The starting design is a 73-residue helical minibinder set against a zinc-finger domain-containing protein from a Hyphomicrobiales bacterium.

Target: MAHDAIPHFHNEVGARSIAIPAKKLMCIGAKPPLDHPHVFLDMGGDDEIVCPYCSTLYRFHSDLHGQESDPPGCAWAPDPEDAMA

Starting design: MESLEELYRMEQRAQTKEELEEVMRRFRRYFEAIIGRRLSDEEFMELHMEFKRLVREYGDRAYELMREILRRR

The binder's first helix lies against target P32, D35 and H38, and the loop after it runs along target D4, I6 and H8. Its second helix meets target M26, H38, V39 and F40, while the third covers target L34 through P37 and reaches target Y53. All structures and binding outcomes here come from computational prediction, not measurement. Each variant is built on and compared with the reference, the best design so far.

The first variant is E11->M/A14->V/H48->W. Binder E11 hydrogen-bonds to target H38 through both side chain and backbone, binder A14 bonds through its backbone to target H8, and binder H48 rests on target P37. Swap these in and the design ends up a far weaker predicted binder, with no reliable placement on the target. Tryptophan may be too bulky beside the proline, but the mutations cannot be separated.

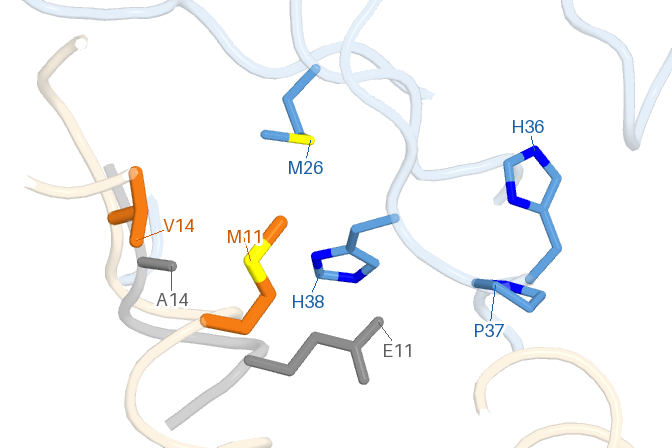
E11->M and A14->V near target M26, H36, P37 and H38, with old side chains in gray, new ones in orange and target residues in blue. Dashes in these pictures mark polar contacts in a single prediction; the text follows the consensus of the predictions, so the two can differ.

In L20->N/R53->M/V55->I, the main interface residue replaced is binder L20, which lies against target M26, H38 and V39. Binder R53 has no stable contact, and binder V55 only grazes target P33. Under these mutations, predicted affinity goes up, and the variant becomes the reference. N20 gives up target V39 but keeps its other packing and hydrogen-bonds to the backbone of target H38. Binder M53 and I55 add no contacts, while binder M49 now reaches target H36 and binder R56 bonds to the backbone of target L34. An amide satisfying an exposed backbone group is a plausible explanation, though N20 is not tested alone.

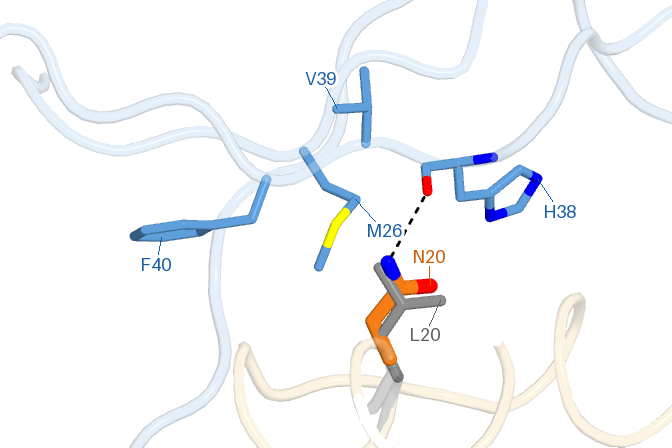
L20->N beside target M26, H38, V39 and F40.

K52->I replaces a binder lysine that forms a salt bridge with target D35 and lies along target H36 and P37. Should this mutation be made, recognition of the target is predicted to deteriorate sharply. Isoleucine still touches target H36 and P37 but offers nothing to D35. Packing alone appears insufficient here, probably because this part of the target loop needs a polar partner.

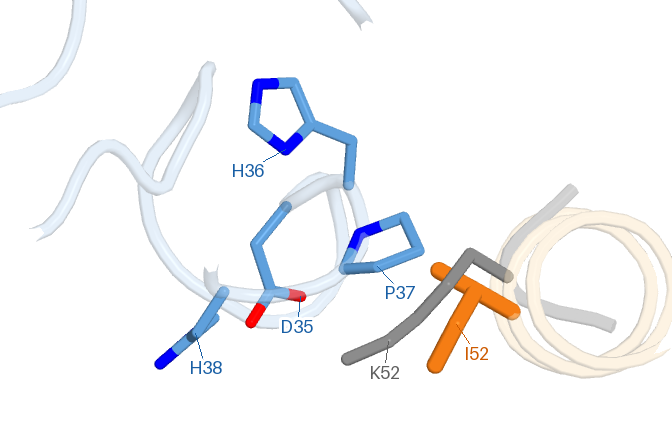
K52->I beside target D35, H36, P37 and H38.

M45->I changes a third-helix residue that, in the reference, sits against target P52 and Y53. In this variant, the modelled bond with the target is weaker than in the reference. Isoleucine touches only target Y53, binder M49 loses that tyrosine, and binder R56 loses its hydrogen bond to target L34. The shorter, branched side chain probably cannot span the patch as flexible methionine does.

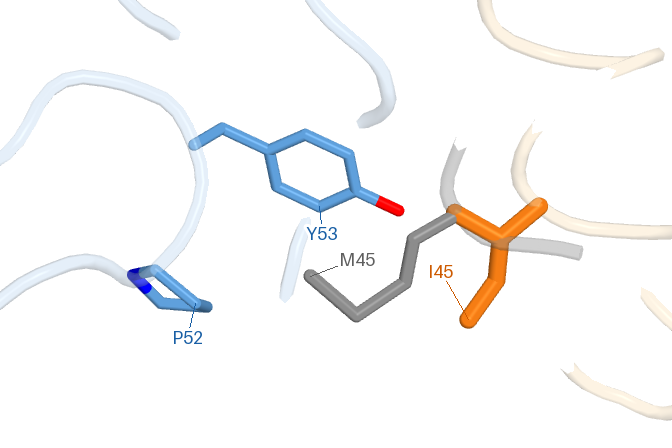
M45->I beside target P52 and Y53.

N20->V/K52->F/R56->Y replaces binder residues that bond, respectively, to the backbone of target H38, the carboxylate of target D35 and the backbone of target L34. With these swapped in, the design is expected to bind much more weakly. Binder V20 touches only target M26, F52 lies over target D35 through P37, and Y56 stays against target L34, but the polar bonds are all gone. Their loss is the likely cause, although each mutation's share is unknown.

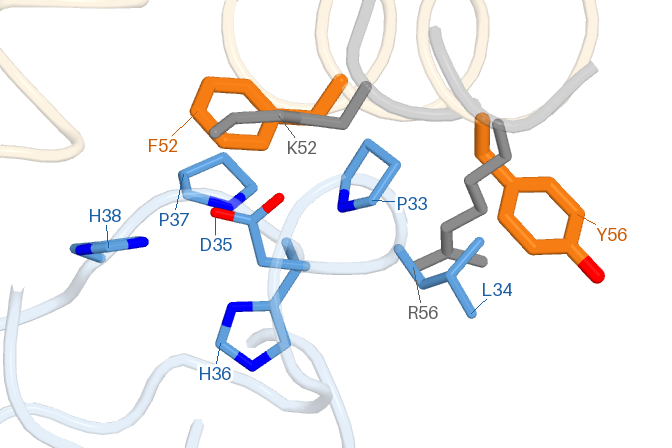
K52->F and R56->Y along target P33 through H38.

Next comes Q15->M/M45->I/M49->R. Binder Q15 touches target A2 and pairs backbone to backbone with target I6, M45 covers target P52 and Y53, and M49 spans target H36, P37 and Y53. Under this combination, computed affinity goes down. Binder M15 keeps the backbone pairing and shifts to target A5, I45 hardly reaches target Y53, and R49 retains only that tyrosine. Small gains by binder K52 and I55 apparently do not make up for the thinner packing. Since M45->I is already unfavorable alone, this says little about the other mutations.

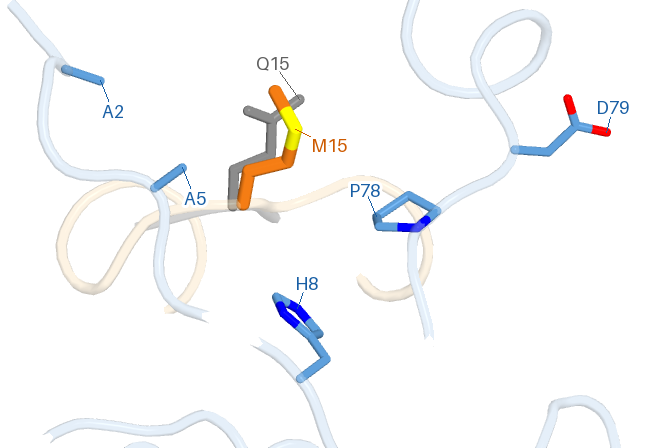
Q15->M near target A2, A5, H8, P78 and D79.

K17->R alters the binder lysine lying against target F40. Should it be made, recognition is predicted to continue essentially unaltered, so the reference stays. Arginine rests on the same ring, presumably because both residues offer it a similar hydrocarbon stem.

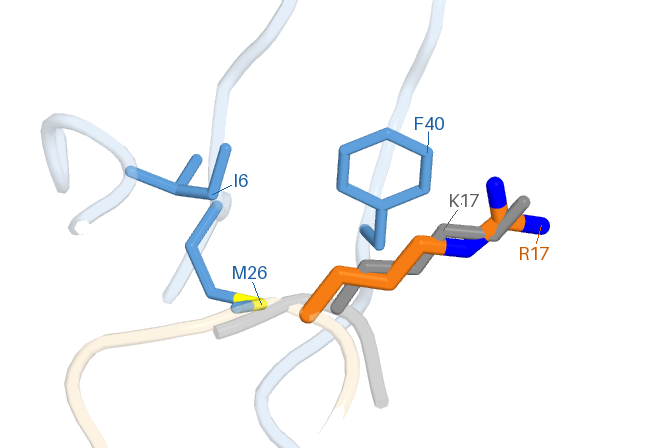
K17->R near target I6, M26 and F40.

M24->D changes a second-helix residue that only brushes target H38. In this variant, the predicted bond with the target is stronger, and it becomes the reference. The aspartate itself has no persistent target contact. Elsewhere, binder Q12 gains a backbone pairing with target D79, binder K52 bonds to the backbone of target H36, and binder E11 comes near the like-charged target D35. The benefit may come from a small shift in how the binder sits, but the contacts do not establish why.

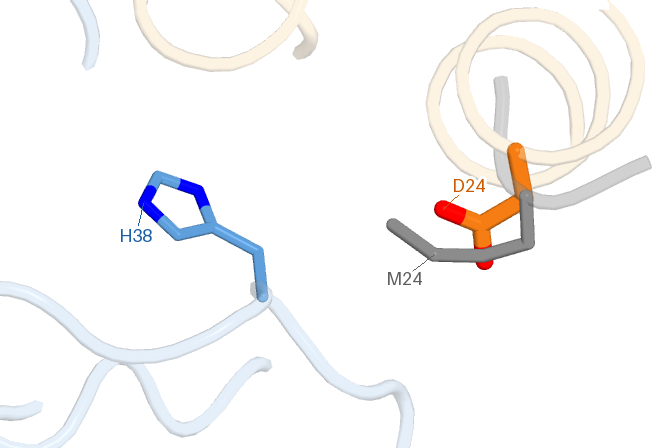
M24->D near target H38.

E11->N/K17->Y/M49->V touches every binder helix: E11 bonds to target H38, K17 rests on target F40, and M49 covers target H36, P37 and Y53. Swap these in and the design ends up a far weaker predicted binder, with no trustworthy bound arrangement. Valine may be too short to do methionine's job, but there are no dependable contacts to check, and no mutation is isolated.

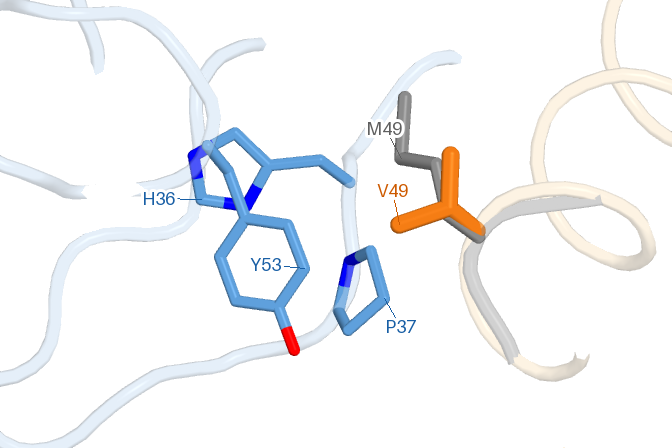
M49->V near target H36, P37 and Y53.

K52->H returns to the binder lysine, which now pairs with target D35, bonds to the backbone of target H36 and packs along H36 and P37. Under this mutation, predicted affinity goes up, and H52 is carried forward. The histidine lies against target D35 through P37 and hydrogen-bonds to the backbone of D35. Binder Y8 also settles against that aspartate, while binder Q12 loses its pairing with target D79. The salt bridge is therefore dispensable. Set beside the isoleucine and phenylalanine variants, this suggests that the position needs packing together with a polar bond, both of which an imidazole ring can supply.

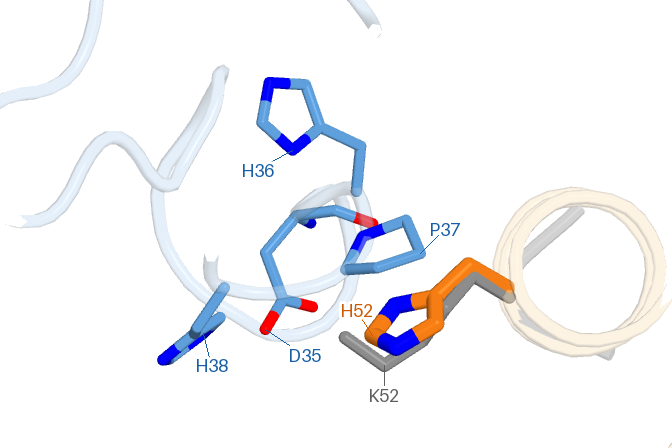
K52->H beside target D35, H36, P37 and H38.

T16->I changes the binder loop residue that sits against target D4. Should this mutation be made, recognition is expected to deteriorate severely, and the variant has no credible docked position. Isoleucine is branched like threonine but larger and without a hydroxyl. It may crowd the site, or remove a polar group that helps cap the start of the binder's second helix.

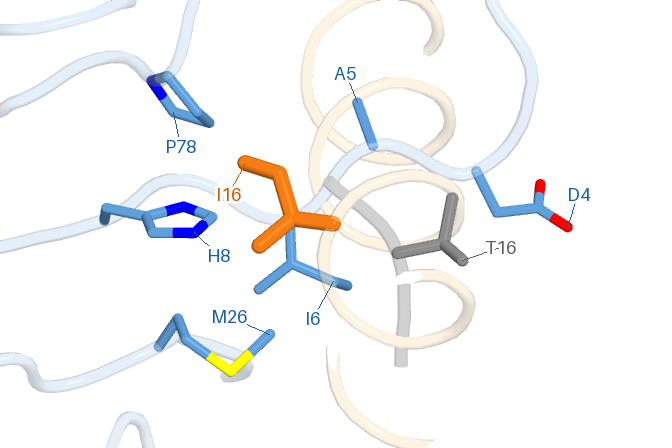
T16->I, laid onto the earlier design's pose, near target D4, A5, I6, H8, M26 and P78.

K17->L revisits the binder lysine on target F40. In this variant, the modelled bond is about as strong as in the reference, which is retained. Leucine keeps the contact with the ring, although binder N20 no longer packs against target H38. Together with the arginine result, this suggests that hydrocarbon contact is enough and the positive charge is optional.

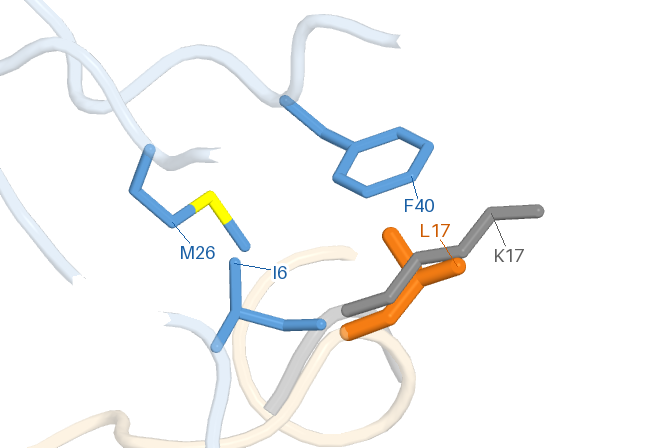
K17->L near target I6, M26 and F40.

E5->R/V23->A/L39->V changes binder residues that have no lasting contact with the target. Swap them in and the design is predicted to bind much like the reference, so they are not kept. The new residues also stay clear of the target. Binder E11 moves away from the like-charged target D35, with no evident benefit.

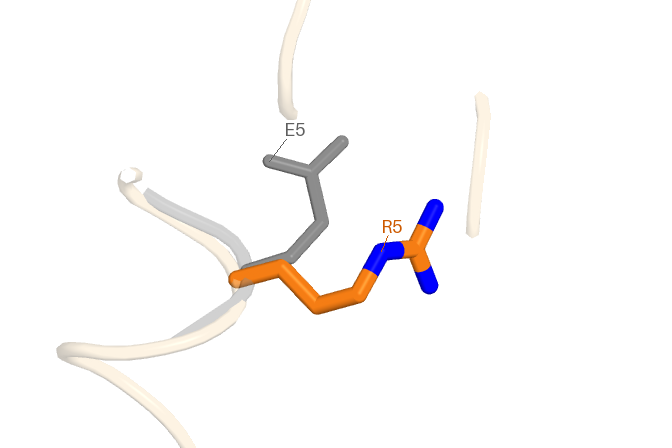
E5->R, with no target residue close enough to be drawn.

R13->T replaces a binder arginine that touches target A83. Under this mutation, computed affinity holds steady and the reference stands. Threonine touches target D82 instead. Trading a long, charged side chain for a short, neutral one so easily suggests that this contact near the target's C-terminus contributes little.

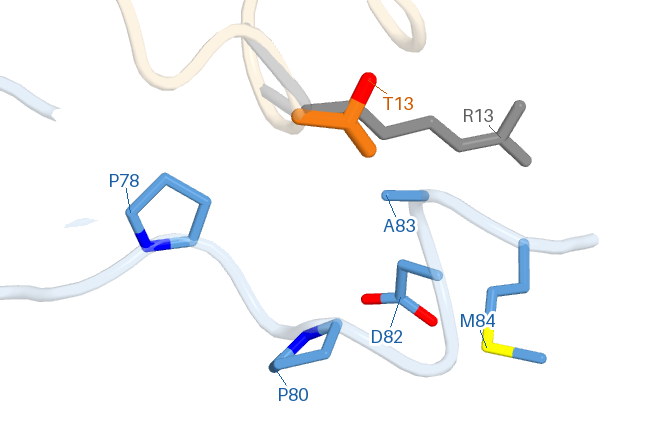
R13->T near target P78, P80, D82, A83 and M84.

In E11->S/Q12->M/A14->T, the binder residues replaced are the glutamate bonded to target H38, the glutamine on target P32 and the alanine whose backbone bonds to target H8. Should these mutations be made, recognition is predicted to continue about as before, and the reference is unchanged. S11 keeps only the backbone bond to target H38, M12 stays on target P32, and T14 preserves the bond to target H8. Binder N20 and M49 lose some packing. The main chain seems to do the essential work at binder positions 11 and 14, so losing the glutamate or alanine side chain need not explain the earlier setbacks.

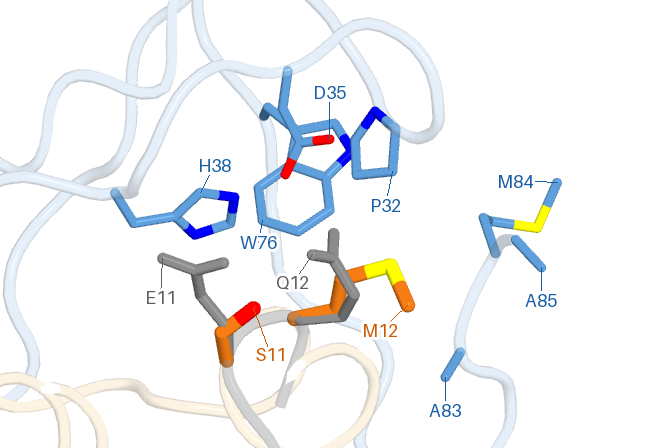
Q12->M and E11->S near target P32, D35, H38, W76 and A83.

T16->W puts an aromatic ring in place of the binder threonine against target D4. In this variant, the predicted bond with the target is far weaker than in the reference, and no convincing complex emerges. As with isoleucine, the replacement is bigger and lacks the hydroxyl, so these results cannot distinguish crowding from the loss of a polar group.

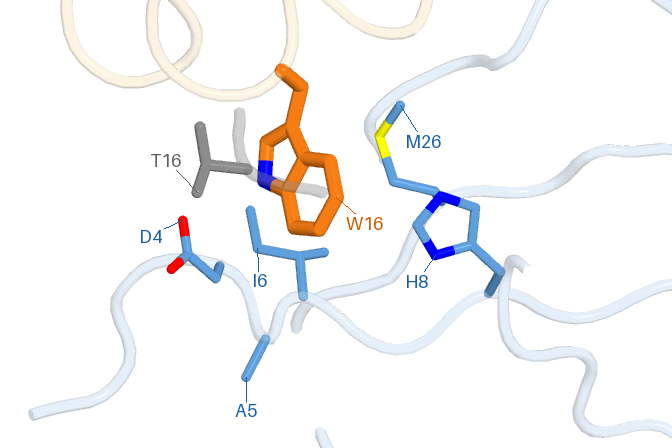
T16->W near target D4, A5, I6, H8 and M26.

The best design overall carries L20->N/M24->D/K52->H/R53->M/V55->I. It is predicted to bind far better than the starting design, and its interface is modelled with confidence.

Final design: MESLEELYRMEQRAQTKEENEEVDRRFRRYFEAIIGRRLSDEEFMELHMEFHMLIREYGDRAYELMREILRRR

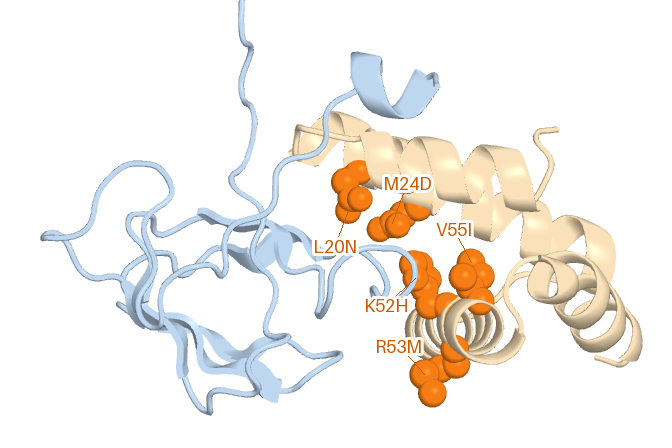
The final complex, with the target in pale blue, the binder in pale orange and side chains that differ from the start as orange spheres.

The predictions favor a binder that follows target L34 through H38 with side chains able both to pack and to hydrogen-bond to the backbone. Histidine at binder position 52 is the clearest case. Binder N20 and R56 fit the same pattern, though their evidence comes from combined mutations. Binder M45 supplies the long, flexible side chain preferred over target P52 and Y53, and the less direct evidence supports keeping binder H48 and M49 on target P37. Aspartate is favored over methionine at binder position 24, for reasons that remain unclear.

The predictions also favor preserving the backbone bonds from binder positions 11, 14 and 15 to target H38, H8 and I6, with small, polar threonine at binder position 16. Binder positions 11 through 14 allow some side-chain variation, and position 17 accepts lysine, arginine or leucine against target F40. The changes to avoid are larger hydrophobic residues at binder position 16, a purely nonpolar residue at 52, and the shorter, branched isoleucine at 45.